Designing an antibody Fv against an XRE family transcriptional regulator

The target is an XRE family transcriptional regulator from Bacilli: MQYKLFALRKEQNMSQSEVASLLGITTKTYGLKERGESPFDSDEMFKLSRLFNRPMDEIFLPRSHRIGDKF

The starting Fv, numbered sequentially along its heavy chain (HC) and its light chain (LC), is: VH: QVQLVQSGAEVKKPGASVKVSCKASGYDFEETIMVWVRQAPGQGLEWMGDLIEYLDLAFYSENFKGRVTMTRDTSTSTVYMELSSLRSEDTAVYYCARFANPGVASSHWGQGTLVTVSS VL: DIQMTQSPSSLSASVGDRVTITCQASQDDDYDLSWYQQKPGKAPKLLIYYTDNLHDGVPSRFSGSGSGQDYTLTISSLQPEDFATYYCLQEGHIPDTFGQGTKLEIK

A model of the two together, with the target as the first chain:
Amino acid sequence: MQYKLFALRKEQNMSQSEVASLLGITTKTYGLKERGESPFDSDEMFKLSRLFNRPMDEIFLPRSHRIGDKF
Amino acid sequence: QVQLVQSGAEVKKPGASVKVSCKASGYDFEETIMVWVRQAPGQGLEWMGDLIEYLDLAFYSENFKGRVTMTRDTSTSTVYMELSSLRSEDTAVYYCARFANPGVASSHWGQGTLVTVSS
Amino acid sequence: DIQMTQSPSSLSASVGDRVTITCQASQDDDYDLSWYQQKPGKAPKLLIYYTDNLHDGVPSRFSGSGSGQDYTLTISSLQPEDFATYYCLQEGHIPDTFGQGTKLEIK
């Protein structure tokens, strides 16, 4: 799950449909990406970086990396 | 398999506070979102707030007017919900629930904690 | 806030019946709508997430649909274990809001 993105969206009181519209994707597709079931593409990541005025590492987590699984 | 075990039932007087615990096991090293929901007797479900464990960040329902606080003890995998300035209408069963990772809404629920507020 | 209005508030049905429960949002919803089943004295159990996704281990007789303001839970052939209260939940807009519930009783 993209926990940083989820928190930023909730802090801005934005719905998934509002963010999805800004990205030009469906709400369902956005939901899959926010849950980590589908990746954001680079254009979407740039748009979200501008939307939240944050660098990408403050918005996104690696999808294949479990928090706490370190070696 | 995820298991959520909540603290036992409590009886409180108006104006007191209650702190309900929710201990999680079976999701080793995986942090998620803990949700708190309550249900008054014979009533529906009411969202109280979320704790994003990864960020140690909570979002609260305005319906509680700042009376709710959610915290985590990472050493015991336990989340707490504290409700202050209790009123008789706060009598309810309080549930914790977790998102399963990835992509599932509140798929794992605690057993519930009855809090009774009586004069 | 989005208000979720469930219909009907209660329903009597027989084993084998097709049952439909609806949730109506007060404004266009985020598709982030889930359905829960609750039996007396038990915690809610997740049935459907993201409008139409069946949660693992939930029987295929349960299905979800909807968009915009109107969402539906369908039980295609009612079984004895399906008598419970059903809730929808929207999680796309803050605050998260439940429907008021639909009690499904044996006829």

Every structure and effect on binding described here is predicted by computation rather than measured.

1. Problem: HC Phe29 has no stable contact with the target, while LC Tyr31, in CDR-L1, rests against target Lys28. What does HC Phe29→Ile/LC Tyr31→Phe do? Solution: Predicted affinity is about the same, so the starting design remains the incumbent, the best so far, on which the next variant is built. Neither new residue holds a contact, and LC Tyr50 leaves target Gly31. The tyrosine's packing against Lys28 appears dispensable.

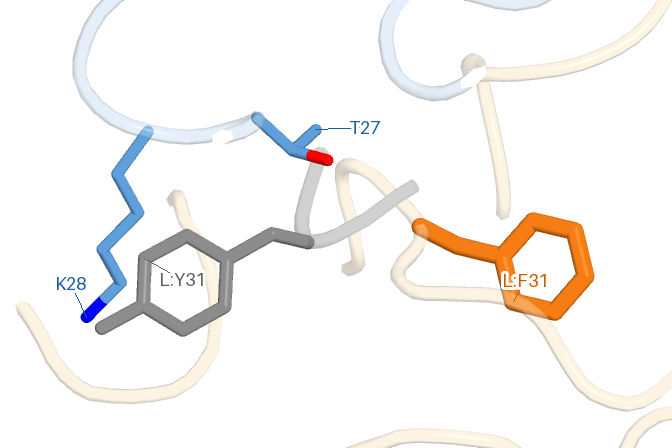
LC Tyr31→Phe beside target Thr27 and Lys28, with the old side chain gray, the new one orange and target residues blue. The close-ups each come from a single predicted structure, whose polar contacts are dashed; the text follows the consensus of the predictions, so the two can differ.

2. Problem: LC Gly92, in CDR-L3, hydrogen-bonds through its backbone to target Arg9, and HC Asp28 has no lasting target partner. How does HC Asp28→Glu/LC Gly92→Asn fare? Solution: The predicted effect is neutral, and the incumbent stays. Asn92 loses the bond and only brushes target Arg9, Met14 and Ser15, while HC Leu55 gains target Tyr3. The backbone bond may be worth little, or its loss may be offset.

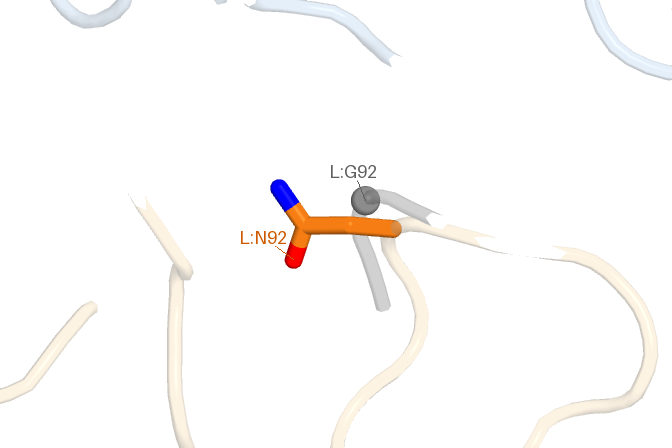
LC Gly92→Asn, with no target residue near enough to be drawn.

3. Problem: LC Asp30 hydrogen-bonds to target Ser15 and Ser17 and lies against Thr27. In CDR-H3, the HC Gly103 backbone bonds to target Arg35. What follows from HC Gly103→Asp/LC Asp30→Ala? Solution: Predicted affinity hardly moves, and neither mutation is kept. Asp103 makes no stable contact, and Ala30 retains only Ser17, through packing and a backbone bond. LC Asp29 nears the like-charged target Glu18, while the LC Ile94 backbone bonds to target Asn13, so gains and losses may cancel.

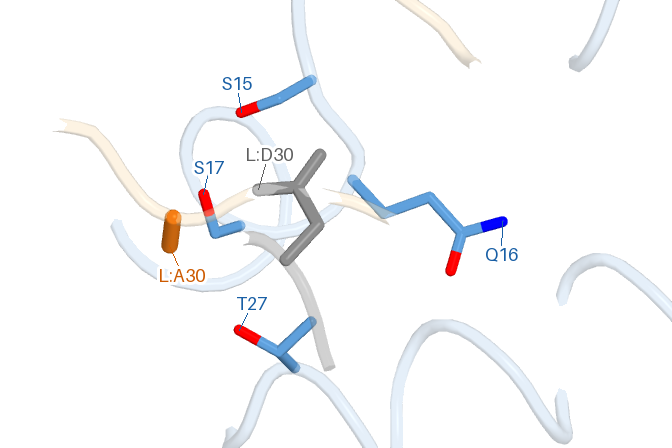
LC Asp30→Ala with target Ser15, Gln16, Ser17 and Thr27.

4. Problem: HC Ile52, in CDR-H2, sits on Tyr3, Phe6 and Ala7 of a target helix, and HC Gly103 bonds to target Arg35. What is expected of HC Ile52→Phe/HC Gly103→Gln? Solution: The variant is expected to bind about as well as the incumbent, which stands. Phe52 trades Tyr3 for target Lys10. Gln103 lets go of Arg35, but HC Val104 now meets it. Other contacts also shift, suggesting that the interface rearranges without a net benefit.

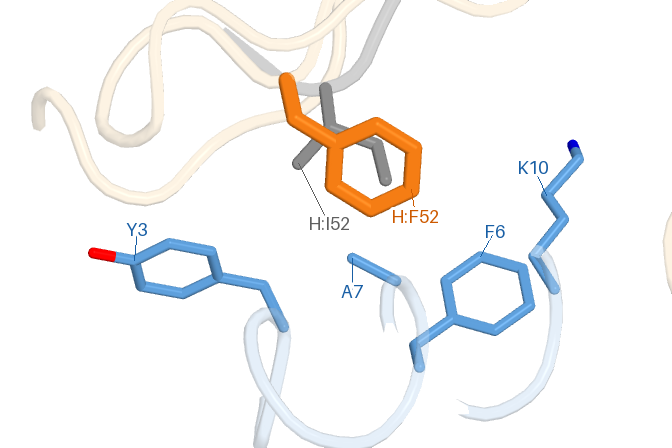
HC Ile52→Phe with target Tyr3, Phe6, Ala7 and Lys10.

5. Problem: HC Thr32, in CDR-H1, just grazes target Tyr3. What does HC Thr32→Asp do? Solution: Predicted affinity is essentially unchanged, so threonine stays. Asp32 hydrogen-bonds to Tyr3 through its backbone, while LC Tyr50 loses target Gly31. The new bond makes no use of the carboxylate, which may explain why the charge adds nothing.

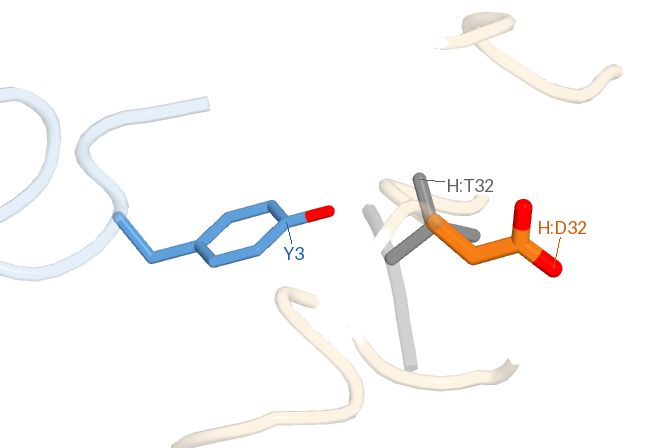
HC Thr32→Asp next to target Tyr3.

6. Problem: HC Leu57, in CDR-H2, lightly touches target Ala7 and Glu11, as HC Thr32 does target Tyr3. How does HC Thr32→Ser/HC Leu57→Phe compare with the incumbent? Solution: Predicted affinity is similar, and the variant is set aside. Ser32 makes the same backbone bond as Asp32 did, Phe57 leans on Glu11, and LC Tyr50 again loses target Gly31. A ring laid against a charged, flexible side chain probably earns little.

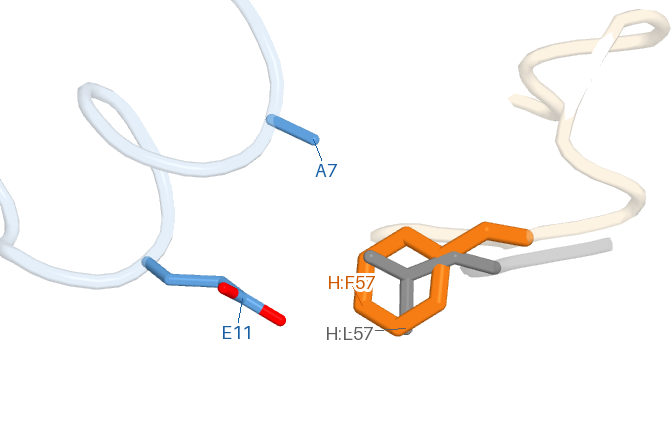
HC Leu57→Phe with target Ala7 and Glu11.

7. Problem: LC Tyr31 lies against target Lys28, and HC Phe29 lacks a regular target contact. What happens with HC Phe29→Leu/LC Tyr31→Ile? Solution: The predicted effect is negligible, and the incumbent holds. Neither new residue engages the target. The binder shifts, bringing backbone-mediated hydrogen bonds from LC Asp30 to target Ser15 and from LC Asp32 to target Gln16, which may make up for the lost packing.

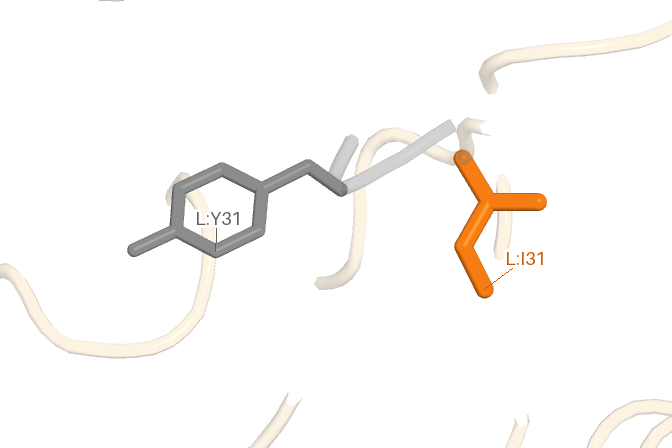
LC Tyr31→Ile, with the old binder overlaid on the new pose and no target residue close enough to show.

8. Problem: HC Tyr54 rests on target Tyr3 and Leu61. LC Tyr50, in CDR-L2, hydrogen-bonds to target Gln16 and covers Gly31 and Arg35. What is the effect of HC Tyr54→Arg/LC Tyr50→Met? Solution: Predicted affinity stays level, and both tyrosines remain. Arg54 keeps the same partners, while Met50 gives up the bond and lies along target Lys28 and Arg35. Long side chains can apparently supply packing in place of these rings.

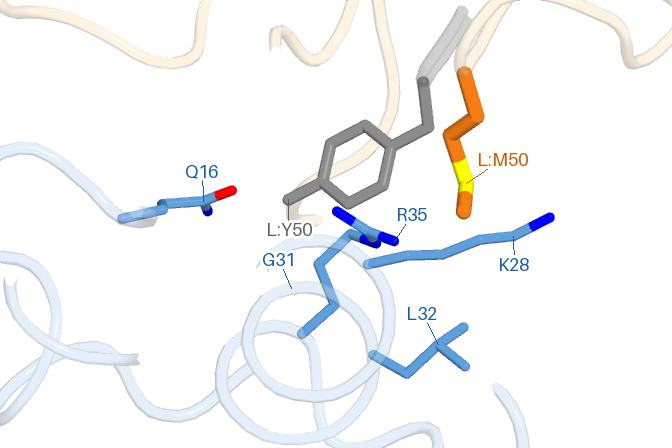
LC Tyr50→Met among target Gln16, Lys28, Gly31, Leu32 and Arg35.

9. Problem: LC Ile94, in CDR-L3, sits against target Lys10. What does LC Ile94→Leu do? Solution: There is no appreciable change in predicted affinity, and the mutation is dropped. Leucine touches the same lysine, probably offering much the same nonpolar surface as its isomer.

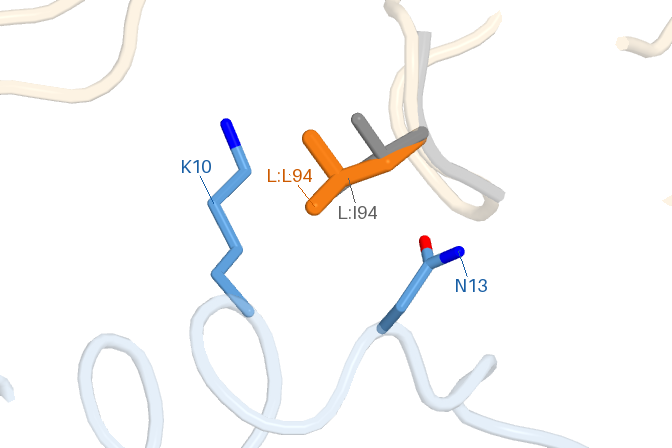
LC Ile94→Leu with target Lys10 and Asn13.

10. Problem: In CDR-L3, the LC Gly92 backbone bonds to target Arg9, and LC Asp96 skims target Lys10. How does LC Gly92→Ala/LC Asp96→Asn fare? Solution: Predicted affinity increases greatly, and this variant becomes the incumbent. Ala92 loses the bond and only brushes target Lys10, Met14 and Ser15, while Asn96 has no stable contact. HC Leu55 gains target Tyr3 and the LC Ile94 backbone bonds to target Asn13, but each of these also arises in a neutral variant, so the contacts do not explain the gain. Alanine may stiffen the loop, or removing a charge may ease its burial; neither mutation can be credited alone.

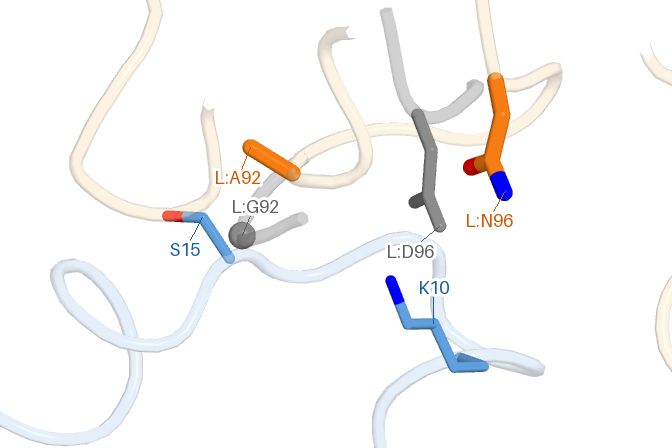
LC Gly92→Ala/LC Asp96→Asn with target Lys10 and Ser15.

11. Problem: LC Ala92 is in faint contact with target Lys10, Met14 and Ser15. What follows from LC Ala92→Val? Solution: The variant is expected to be a much weaker binder, so alanine stays. Val92 presses on Ser15, and HC Thr32 gains a backbone bond to target Tyr3, so lost contacts are not the explanation. A branched side chain may crowd this spot or strain the loop.

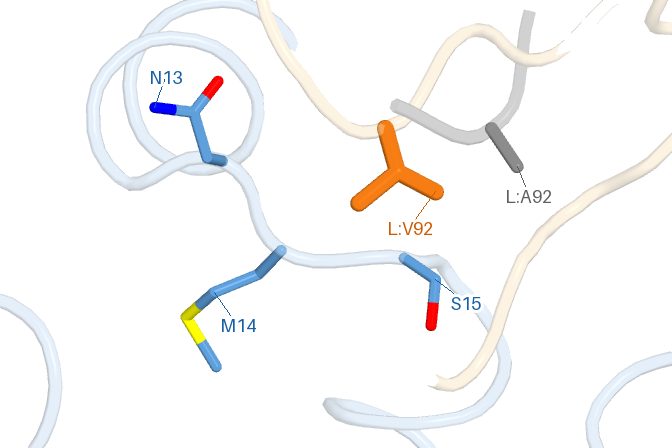
LC Ala92→Val beside target Asn13, Met14 and Ser15.

12. Problem: LC Ile94 now both touches target Lys10 and bonds through its backbone to target Asn13. What is expected of LC Ile94→Tyr? Solution: The predicted effect is positive, and Tyr94 joins the incumbent. Its partners are unchanged. The broad ring may cover the lysine's hydrocarbon stem more fully than isoleucine does, or than leucine does in the earlier background.

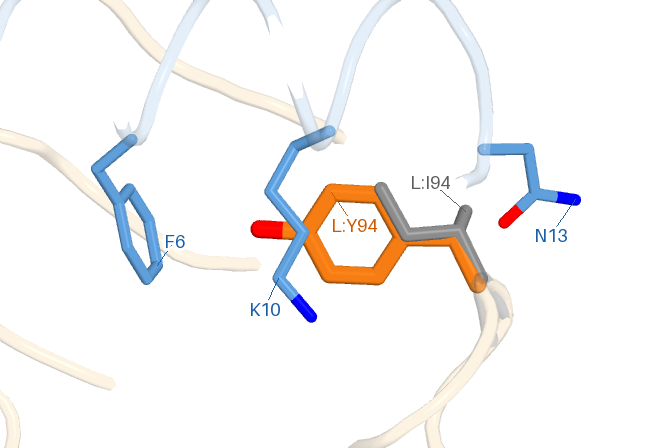
LC Ile94→Tyr with target Phe6, Lys10 and Asn13.

13. Problem: HC Phe59 spans target Ala7, Lys10 and Glu11, while HC Gly103 now only grazes target Met1 and Arg35. What does HC Phe59→Leu/HC Gly103→Ala do? Solution: Predicted affinity is far lower, and both mutations are discarded. Leu59 keeps Lys10 and Glu11 but misses Ala7, and Ala103 scarcely reaches Arg35. Since variants 3 and 4 tolerate larger residues at 103, losing the ring's coverage of the helix is the likelier cause, though it is not tested alone.

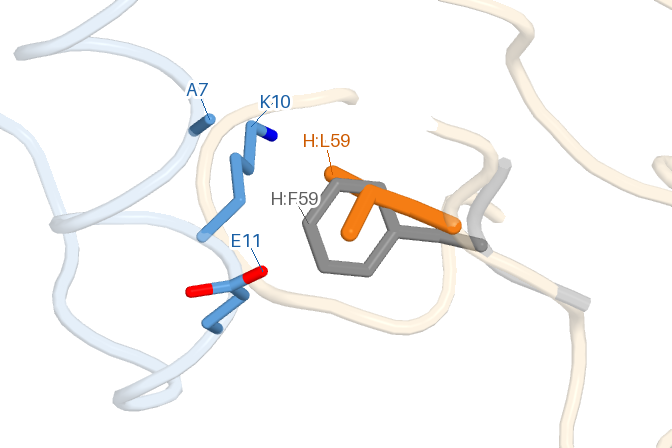
HC Phe59→Leu against target Ala7, Lys10 and Glu11.

14. Problem: HC Leu57 brushes target Ala7 and Glu11, and LC Tyr94 engages target Lys10 and Asn13. How does HC Leu57→Ile/LC Tyr94→Ile compare? Solution: Predicted affinity decreases, so the incumbent is retained. Ile57 holds no contact, and Ile94 keeps the tyrosine's partners. CDR-L1 loses some packing but gains hydrogen bonds to target Ser15, Ser17 and Thr27. Undoing the mutation of variant 12 plausibly explains the decline, although Ile57 may contribute.

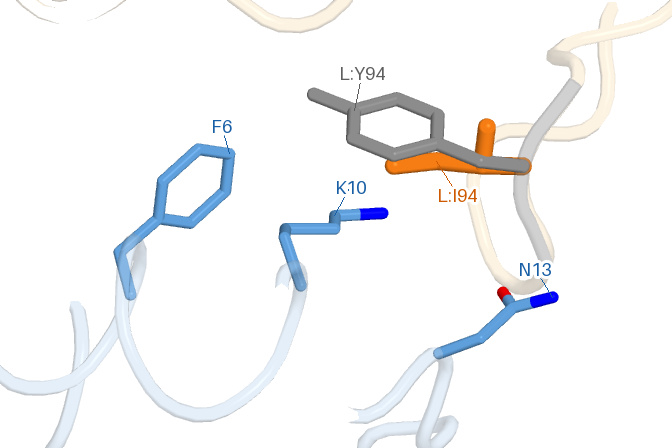
LC Tyr94→Ile with target Phe6, Lys10 and Asn13.

15. Problem: HC Leu55, in CDR-H2, lies on target Tyr3 and Lys4, and LC Asp32, in CDR-L1, just reaches target Gln16. What happens with HC Leu55→Val/LC Asp32→Glu? Solution: The variant is expected to be a stronger binder and becomes the incumbent. Val55 keeps only Lys4. Glu32 forms a salt bridge with target Arg9, rests against Gln16 and hydrogen-bonds to its backbone. HC Leu57 also settles on target Glu11, and LC Asp30 bonds to target Thr27. Glutamate's extra methylene probably brings its charge within reach of Arg9, but the two mutations' shares cannot be separated.

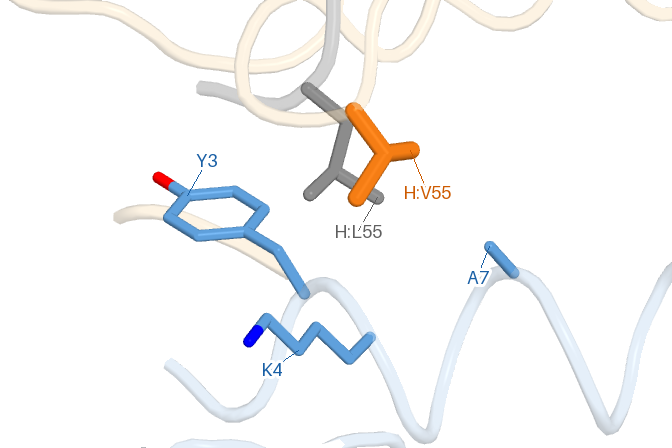
HC Leu55→Val with target Tyr3, Lys4 and Ala7.

Variant 15 is the best overall, with a confidently modelled interface and far higher predicted affinity than the start. It carries HC Leu55→Val/LC Asp32→Glu/LC Gly92→Ala/LC Ile94→Tyr/LC Asp96→Asn, and its sequence is: VH: QVQLVQSGAEVKKPGASVKVSCKASGYDFEETIMVWVRQAPGQGLEWMGDLIEYVDLAFYSENFKGRVTMTRDTSTSTVYMELSSLRSEDTAVYYCARFANPGVASSHWGQGTLVTVSS VL: DIQMTQSPSSLSASVGDRVTITCQASQDDDYELSWYQQKPGKAPKLLIYYTDNLHDGVPSRFSGSGSGQDYTLTISSLQPEDFATYYCLQEAHYPNTFGQGTKLEIK

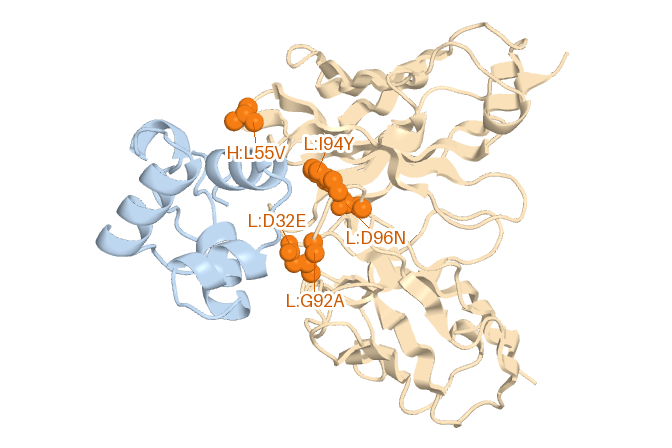
The final complex, with the target pale blue, the binder pale orange and side chains that differ from the start as orange spheres.

Against this target, the predictions favor nonpolar and aromatic side chains along the helix from Tyr3 to Glu11. HC Ile33, Ile52, Tyr54, Val55 and Leu57 line it, and the rings of HC Phe59 and LC Tyr94 both meet target Lys10. The neighboring polar surface suits acids with enough reach, namely LC Glu32 for target Arg9 and LC Asp52 for target Lys28, supported by hydrogen bonds from LC Asp30 and Tyr50. In CDR-L3, the predictions favor a small alanine at 92 together with a neutral asparagine at 96.

They argue against valine at LC 92, against going back to isoleucine at LC 94 and, less certainly, against giving up the ring at HC 59. An added contact is not sufficient reason to keep a mutation, since several variants gain contacts with no rise in predicted affinity.